The target is a CheY-like response regulator from Cytophaga.

Target sequence: MSKEIHFLLIDDDEDDREFFQFALEDINRNIGYTGVESGYDALHLLKNGPQPDYIFLDLNMPGMSGRECLMELKKDRVFSHIPVIIFSTSSDPYDREETKKLGAIDFITKPTKTSELVKSLNTFLSNHLSPKI

Starting nanobody (both chains are numbered sequentially, with no antibody numbering scheme): QVQLVESGGGLVQPGGRLRLSCAASGFDLSKFRRQWYRQSPGTERELVAAIGGSGRYTDYGDSVKGRFTISRDNAKTTVYLEMNSLKPEDTATYYCSARNLKVHYWGRGTQVTVSS

The predicted pose of the binder on its target:
């Protein structure tokens, strides 16, 4: 029996949250999904509910930026173990290296097509999950 | 019980146009992704178009891009497919669907035939 894998997306852009959900709906796995629009909402959710298996985090958000949110997540001993993947329009190698130093485990540049996002997420799942018997 | 009912199919000449409708009842599907699929005999069902709950995000199969348009009217719980510049290759049974990550509902389909 497969365990449900839970993804949390932190992204202020409703279109990007819908885009992410569209891609997940095309993946042939049992995936739970929660989208939130700010780092503050994410931290509140994490304190008051079940923790996700993976956090996907946009870098460019108003208020608490993605970098600030990543630092808060990794600073807190309760949340620091949750893997964080950057999900950003940036293709700048500096952003990839900086976020890795801050504790992100991967960096996915947002594609423009649903089929490309499905491929990226399937690659991510293959790289970061063990096969289950 | 959720029901999806397609309408607007029929026989049309090449280069013609049709508008398909899919009315939903039995549950509030306003936040569900709505889709059109099609299937010809002897082929696998293929995605034609999809639209998100807000109506802002859409996606299309490569063979229909630029010719077909999906839209939705949540007040009427209805999704539409405007089909222009129809080709014989578009001949198929067209199914609407509604889904989220847990469930996938299907209509019974409507026939579209593009022939002289």
């Amino acid at each position: 029996m497969s365990k449900e894998i839970h993804f949390l997306l932190i992204d202020d852009d409703e279109d990007d949250r819908e885009f992410f959900q569209f891609a997940l709906e095309d993946i042939n796995r049992n995936i739970g999904y929660t989208g939130v629009e700010s780092g503050y909402d994410a931290l509140h959710l994490l304190k008051n509910g079940p923790q996700p298996d993976y956090i996907f985090l946009d870098l460019n958000m108003p208020g608490m930026s993605g970098r600030e949110c990543l630092m808060e997540l990794k600073k807190d001993r309760v949340f620091s173990h949750i893997p964080v993947i950057i999900f950003s329009t940036s293709s700048d190698p500096y952003d990839r290296e900086e976020t890795k130093k801050l504790g992100a485990i991967d960096f996915i540049t947002k594609p423009t097509k649903t089929s490309e996002l499905v491929k990226s997420l399937n690659t991510f799942l293959s790289n970061h999950l063990s096969p289950k018997i | 019980q959720v029901q999806l009912v397609e309408s607007g199919g029929g026989l049309v000449q090449p280069g013609g146009r049709l508008r398909l409708s899919c009315a939903a009842s039995g549950f509030d599907l306003s936040k569900f992704r709505r889709q059109w699929y099609r299937q010809s005999p002897g082929t696998e069902r293929e995605l034609v178009a999809a639209i998100g709950g807000s109506g802002r995000y859409t996606d299309y199969g490569d063979s229909v891009k630029g010719r077909f348009t999906i839209s939705r009217d949540n007040a009427k719980t209805t999704v539409y497919l405007e089909m222009n510049s129809l080709k014989p290759e578009d001949t198929a049974t067209y199914y609407c669907s509604a889904r989220n990550l847990k469930v996938h509902y299907w209509g019974r389909g409507t026939q579209v035939t593009v022939s002289s």

All structures and binding outcomes here are computed, and none has been measured.

## Candidate 1: L101G

Problem: True or false: L101G, in the binder's CDR3, would boost predicted affinity for the target.

Solution: False; predicted affinity drops sharply. Leu101 rests against the target's helical Leu24 and Glu25 and against Tyr33 on a strand. With glycine there, the model cannot place the binder reliably. Leucine probably supplies a hydrophobic anchor that glycine, lacking a side chain, cannot replace. The starting design remains the current lead.

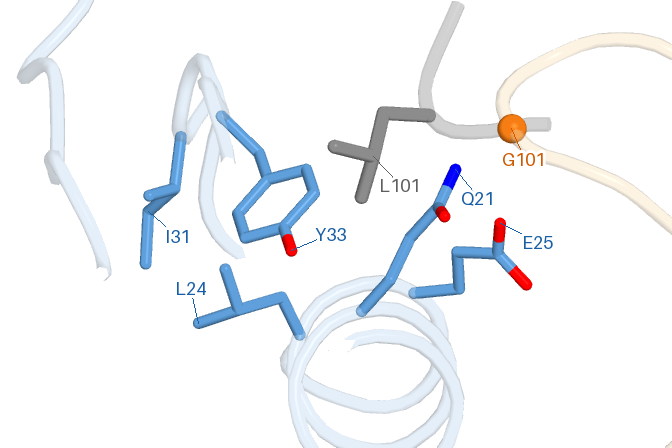
L101G beside the target's Leu24, Glu25 and Tyr33, with the old side chain in gray, the new residue in orange and target residues in blue. In every panel, a dashed line is a polar contact in that particular model; the text goes by what most predictions agree on, which may be fewer bonds.

## Candidate 2: Y57F

Problem: Does the Y57F variant, altered in CDR2, lose predicted affinity?

Solution: No, it gains predicted affinity. Tyr57 lies against the target's Glu18, Phe19 and Phe22 and hydrogen-bonds to its Thr114. Phe57 gives up that bond, keeps the other contacts and also reaches the target's Asp15. The ring seems to matter more than the hydroxyl, and a less polar ring may settle better beside the target's phenylalanines. Y57F is carried forward.

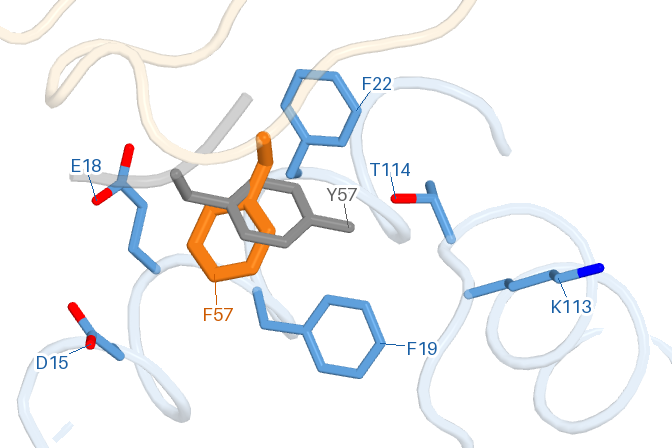
Y57F among the target's Asp15, Glu18, Phe19, Phe22 and Thr114.

## Candidate 3: G52S and T58I

Problem: How do G52S and T58I, both in CDR2, change affinity?

Solution: They are predicted to raise it. Gly52 only grazes the target's Glu18 and Phe22, whereas Ser52 sits against both and hydrogen-bonds to Glu18. Ile58, like the threonine it replaces, hardly meets the target's Phe22 and Thr114. A small hydroxyl beside a carboxylate is a plausible source of the gain, but neither mutation is tested alone, so neither can take the credit. Both join the current lead.

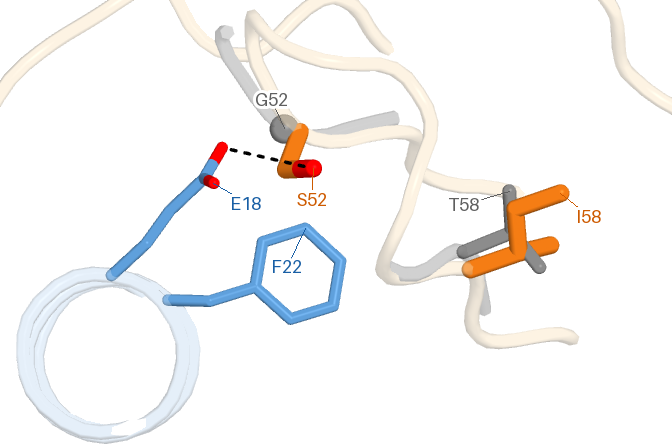
G52S and T58I with the target's Glu18 and Phe22.

## Candidate 4: S54A and R56F

Problem: Is the CDR2 pair S54A and R56F deleterious to predicted binding?

Solution: Yes, severely. In the current lead, Ser54 hydrogen-bonds to the target's Glu18 through both backbone and side chain, while Arg56 forms salt bridges with its Asp15 and Glu18. The variant has no dependable binding geometry. Stripping a hydroxyl and a positive charge from beside this acidic patch is the likely cause, though their shares cannot be separated. Neither mutation is kept.

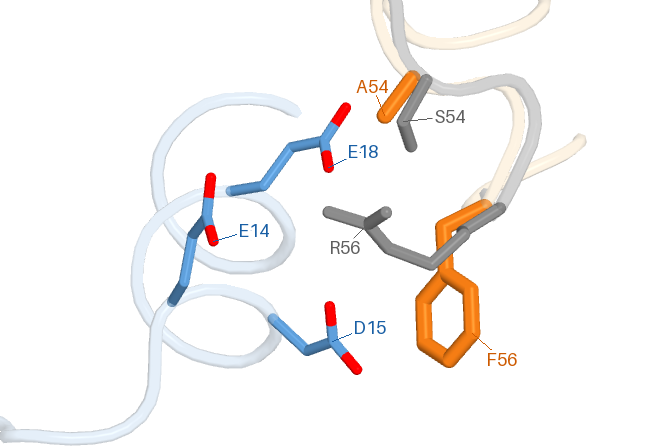
S54A and R56F laid onto the earlier design's pose, near the target's Glu14, Asp15 and Glu18.

## Candidate 5: L101G

Problem: In which direction does L101G push predicted binding now that CDR2 has changed?

Solution: Steeply downward. This time the model does place the binder, and Gly101 makes a backbone hydrogen bond to the target's Glu25. That bond apparently cannot repay the loss of leucine's packing against the target's Leu24, Glu25 and Tyr33. Leu101 stays.

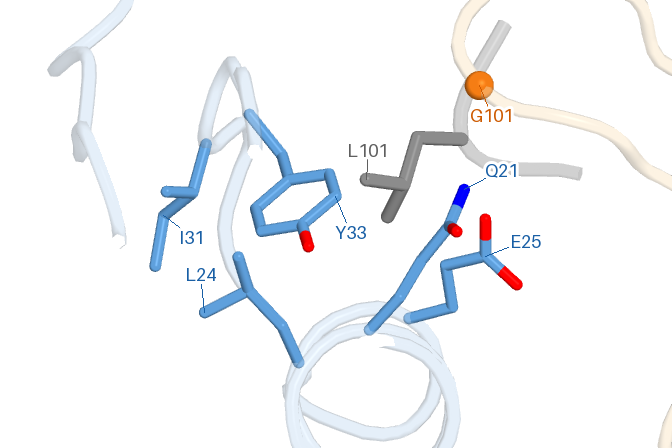
L101G near the target's Leu24, Glu25 and Tyr33.

## Candidate 6: F57Y

Problem: True or false: F57Y, restoring the original CDR2 tyrosine, would boost predicted affinity.

Solution: False; predicted affinity falls a long way. Phe57 nestles against the target's Asp15, Glu18, Phe19 and Phe22, but the tyrosine variant yields no trustworthy complex. The starting design accommodates tyrosine, so perhaps the changes at binder positions 52 and 58 leave less room for its hydroxyl. Both comparisons favor phenylalanine, which stays.

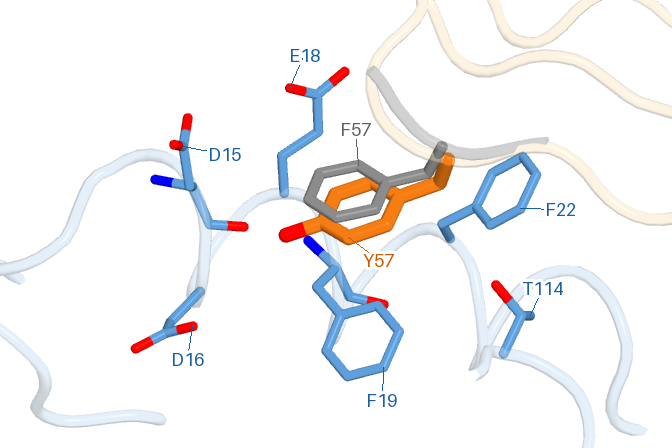
F57Y laid onto the earlier design's pose, with the target's Asp15, Glu18, Phe19 and Phe22.

## Candidate 7: I58Y

Problem: Does the CDR2 variant I58Y lose predicted affinity?

Solution: Yes, much of it. Ile58 only brushes the target's Phe22 and Thr114, yet with tyrosine the model finds no convincing way to dock. Such marginal contacts do not explain the loss; a large ring might disturb the neighboring Phe57. The current lead keeps Ile58.

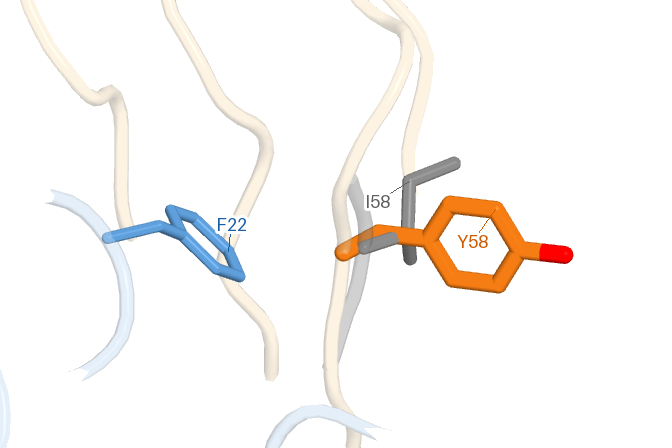
I58Y laid onto the earlier design's pose, near the target's Phe22.

## Candidate 8: I51W

Problem: How does I51W, at the start of CDR2, change affinity?

Solution: It is predicted to lower it greatly. Ile51 has only glancing contact with the target's Phe22, and the tryptophan variant cannot be positioned with confidence. This residue usually points into a nanobody's core, so the bulky indole may distort the base of the loop. The mutation is dropped.

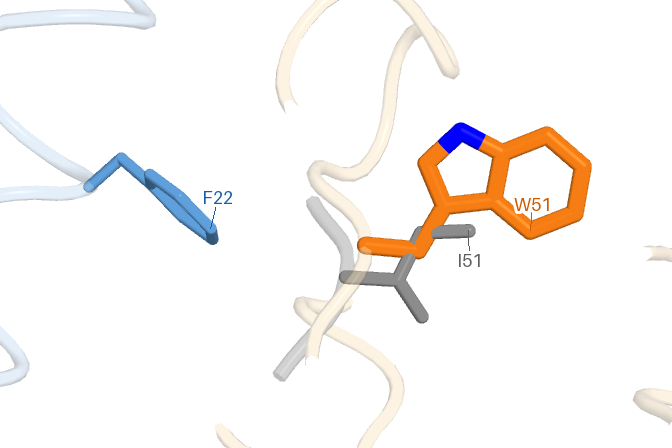
I51W with the target's Phe22.

## Candidate 9: I58W and D59Y

Problem: Are I58W and D59Y, together at the end of CDR2, deleterious to predicted binding?

Solution: Yes, strongly. Asp59 leans on the target's Phe22 but lies near the like charge of its Asp26. Tyr59 removes that repulsion yet scarcely reaches Phe22, and Trp58 remains as peripheral as isoleucine. The extra bulk seems to buy no packing, although either mutation could be responsible. Both are discarded.

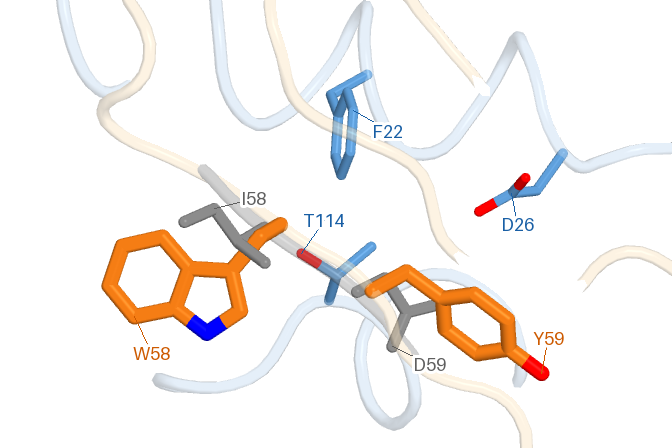
I58W and D59Y near the target's Phe22, Asp26 and Thr114.

## Candidate 10: R33V

Problem: In which direction does R33V, in CDR1, push predicted binding?

Solution: Far downward. The binder's Arg33 hydrogen-bonds to the backbone of the target's Phe22, lies along Phe22 and Glu25, and forms a salt bridge with Asp26. With valine, no reliable complex emerges. A short hydrocarbon side chain offers neither charge nor a hydrogen-bond donor, and this acidic end of the helix probably needs them. The current lead is unchanged.

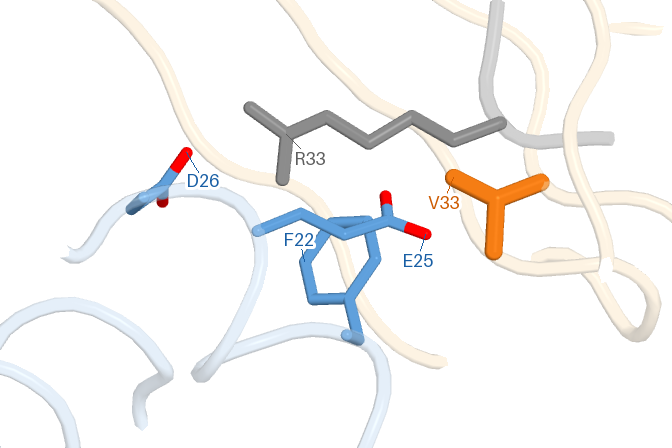
R33V facing the target's Phe22, Glu25 and Asp26.

## Candidate 11: L101N

Problem: True or false: the CDR3 mutation L101N would boost predicted affinity.

Solution: False; predicted affinity goes down heavily. Leucine's fit against the target's Leu24, Glu25 and Tyr33 gives way to an uncertain placement of the binder. Asparagine is close to leucine in size but polar. Taken with the glycine results, this suggests that the site needs hydrophobic surface as well as volume. Leu101 is retained.

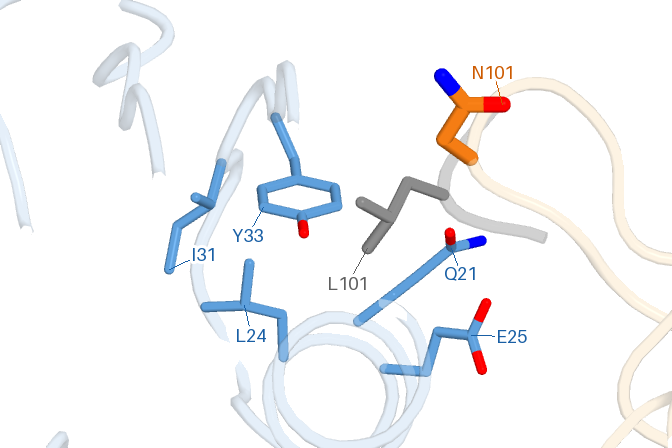
L101N laid onto the earlier design's pose, beside the target's Leu24, Glu25 and Tyr33.

## Candidate 12: S52D

Problem: Does the CDR2 variant S52D lose predicted affinity?

Solution: Yes, by a wide margin. Ser52 hydrogen-bonds to the target's Glu18 and fits against Glu18 and Phe22, while the aspartate variant has no credible docked arrangement. Replacing a hydrogen-bond donor with a negative charge probably repels Glu18. Ser52 stays.

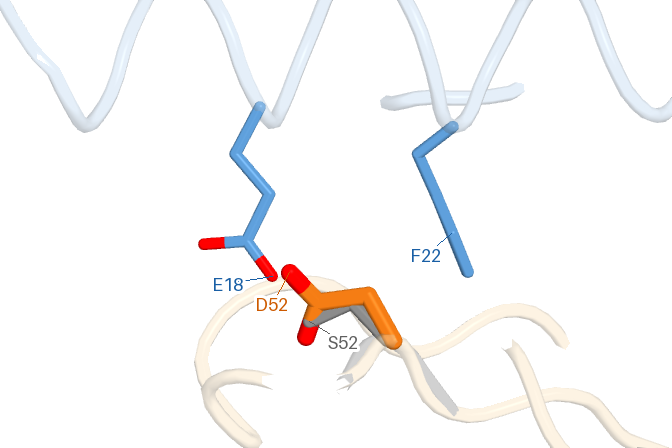
S52D laid onto the earlier design's pose, with the target's Glu18 and Phe22.

## Candidate 13: A50F

Problem: How does A50F, at the base of CDR2, change affinity?

Solution: The prediction is a large decrease. Ala50 sits directly against the target's Phe22, and with phenylalanine the model cannot settle on a complex. Two aromatic rings can pack well, but a gap filled by one methyl group probably has no room for another ring. Ala50 is kept.

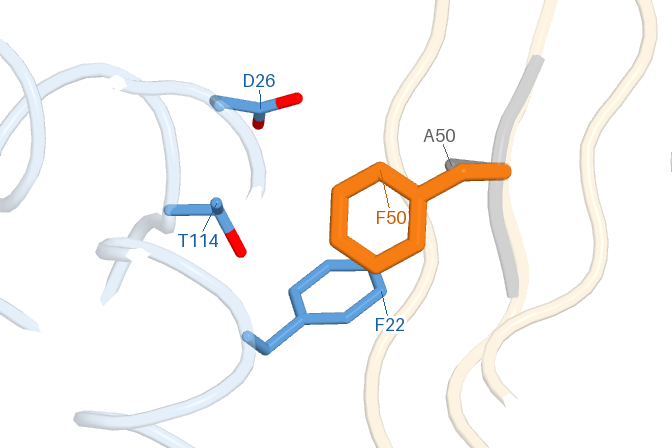
A50F laid onto the earlier design's pose, near the target's Phe22, Asp26 and Thr114.

## Candidate 14: G53L

Problem: Is G53L, within the CDR2 loop, deleterious to predicted binding?

Solution: Yes, markedly. Gly53 makes only light contact with the target's Glu18, whereas Leu53 presses against it and forms a backbone hydrogen bond to it. These added contacts do not account for the result. The loop may rely on a backbone conformation that glycine adopts more easily. The current lead keeps Gly53.

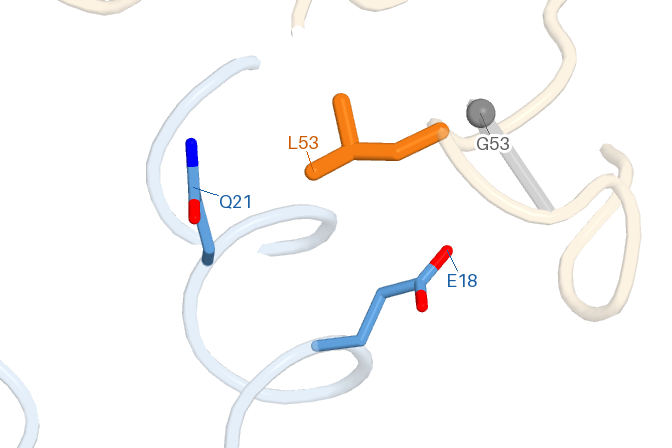
G53L beside the target's Glu18 and Gln21.

## Candidate 15: R33K

Problem: In which direction does R33K, in CDR1, push predicted binding?

Solution: Upward. Lys33 preserves arginine's hydrogen bond to the backbone of the target's Phe22, its packing along Phe22 and Glu25, and its salt bridge with Asp26. It also bridges to Glu25, as arginine does in the starting design but not in the lead being mutated here. Lysine's compact charged tip may fit better between the two carboxylates. This candidate becomes the current lead.

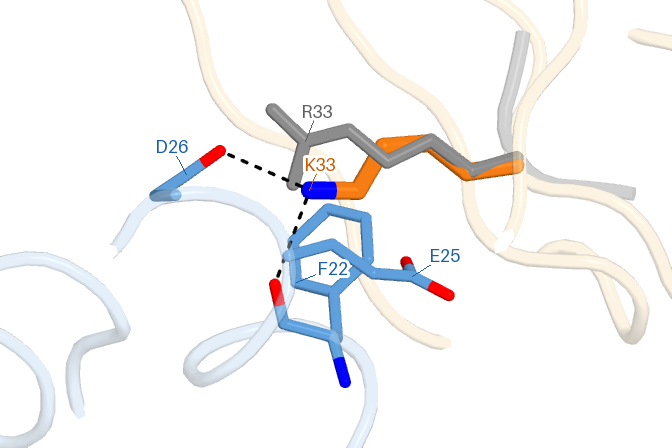
R33K with the target's Phe22, Glu25 and Asp26.

## Candidate 16: K33H and G53Y

Problem: True or false: K33H in CDR1, combined with G53Y in CDR2, would boost predicted affinity.

Solution: False; predicted affinity declines steeply. In the current lead, Lys33 pairs with the target's Glu25 and Asp26, and the Gly53 backbone hydrogen-bonds to its Glu18. The variant's placement is unreliable. Histidine is shorter than lysine and mostly uncharged at neutral pH, while tyrosine adds bulk where leucine also fares poorly. Either could explain the loss, and neither is kept.

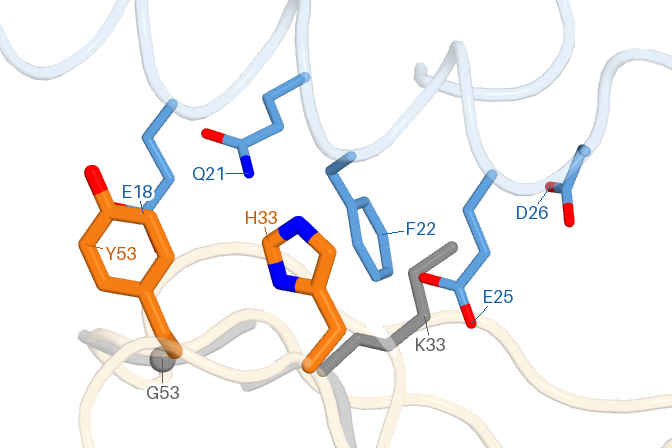
K33H and G53Y along the target's Glu18, Phe22, Glu25 and Asp26.

## Candidate 17: R99I

Problem: Does the CDR3 variant R99I lose predicted affinity?

Solution: Yes, it loses some. Arg99 runs alongside the target's Glu25 and hydrogen-bonds to its backbone, while Ile99 hardly reaches it. The binder's Lys33 also loses its salt bridge with Glu25, suggesting that Arg99 helps hold this arrangement together. Arg99 stays.

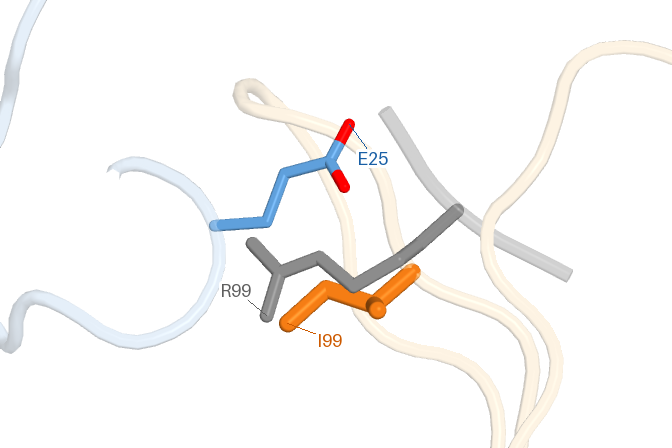
R99I beside the target's Glu25.

## What the predictions favor

Candidate 15 is the best design overall, carrying R33K, G52S, Y57F and T58I. It is predicted to bind far better than the start, with moderate confidence in the modelled interface.

Final sequence: QVQLVESGGGLVQPGGRLRLSCAASGFDLSKFKRQWYRQSPGTERELVAAISGSGRFIDYGDSVKGRFTISRDNAKTTVYLEMNSLKPEDTATYYCSARNLKVHYWGRGTQVTVSS

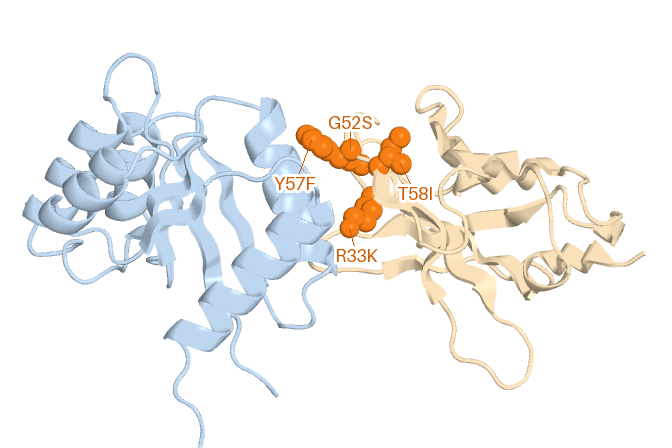
The whole final complex, with the target in pale blue, the binder in pale orange and side chains that differ from the start as orange spheres.

The predictions favor a binder that follows the target's helix from Asp15 to Asp26, meeting its acids with positive charges and hydrogen-bond donors. At one end, the binder's Arg56 pairs with Asp15, while Ser52, Gly53 and Ser54 hydrogen-bond to Glu18. At the other, a long cationic residue at binder position 33, preferably lysine, engages Glu25 and Asp26, supported by Arg99.

Hydrophobic contacts need a close fit: phenylalanine at binder position 57 against the target's Phe19 and Phe22, a small alanine at 50 against Phe22, and leucine at 101 against the target's Leu24 and Tyr33.

The predictions disfavor a negative charge at binder position 52, loss of the positive charge at 33 or 99, and glycine or asparagine at 101. They also argue against a hydroxyl on the ring at 57 and bulky replacements at 50, 51, 53 or 58, even where the existing residue makes little contact with the target.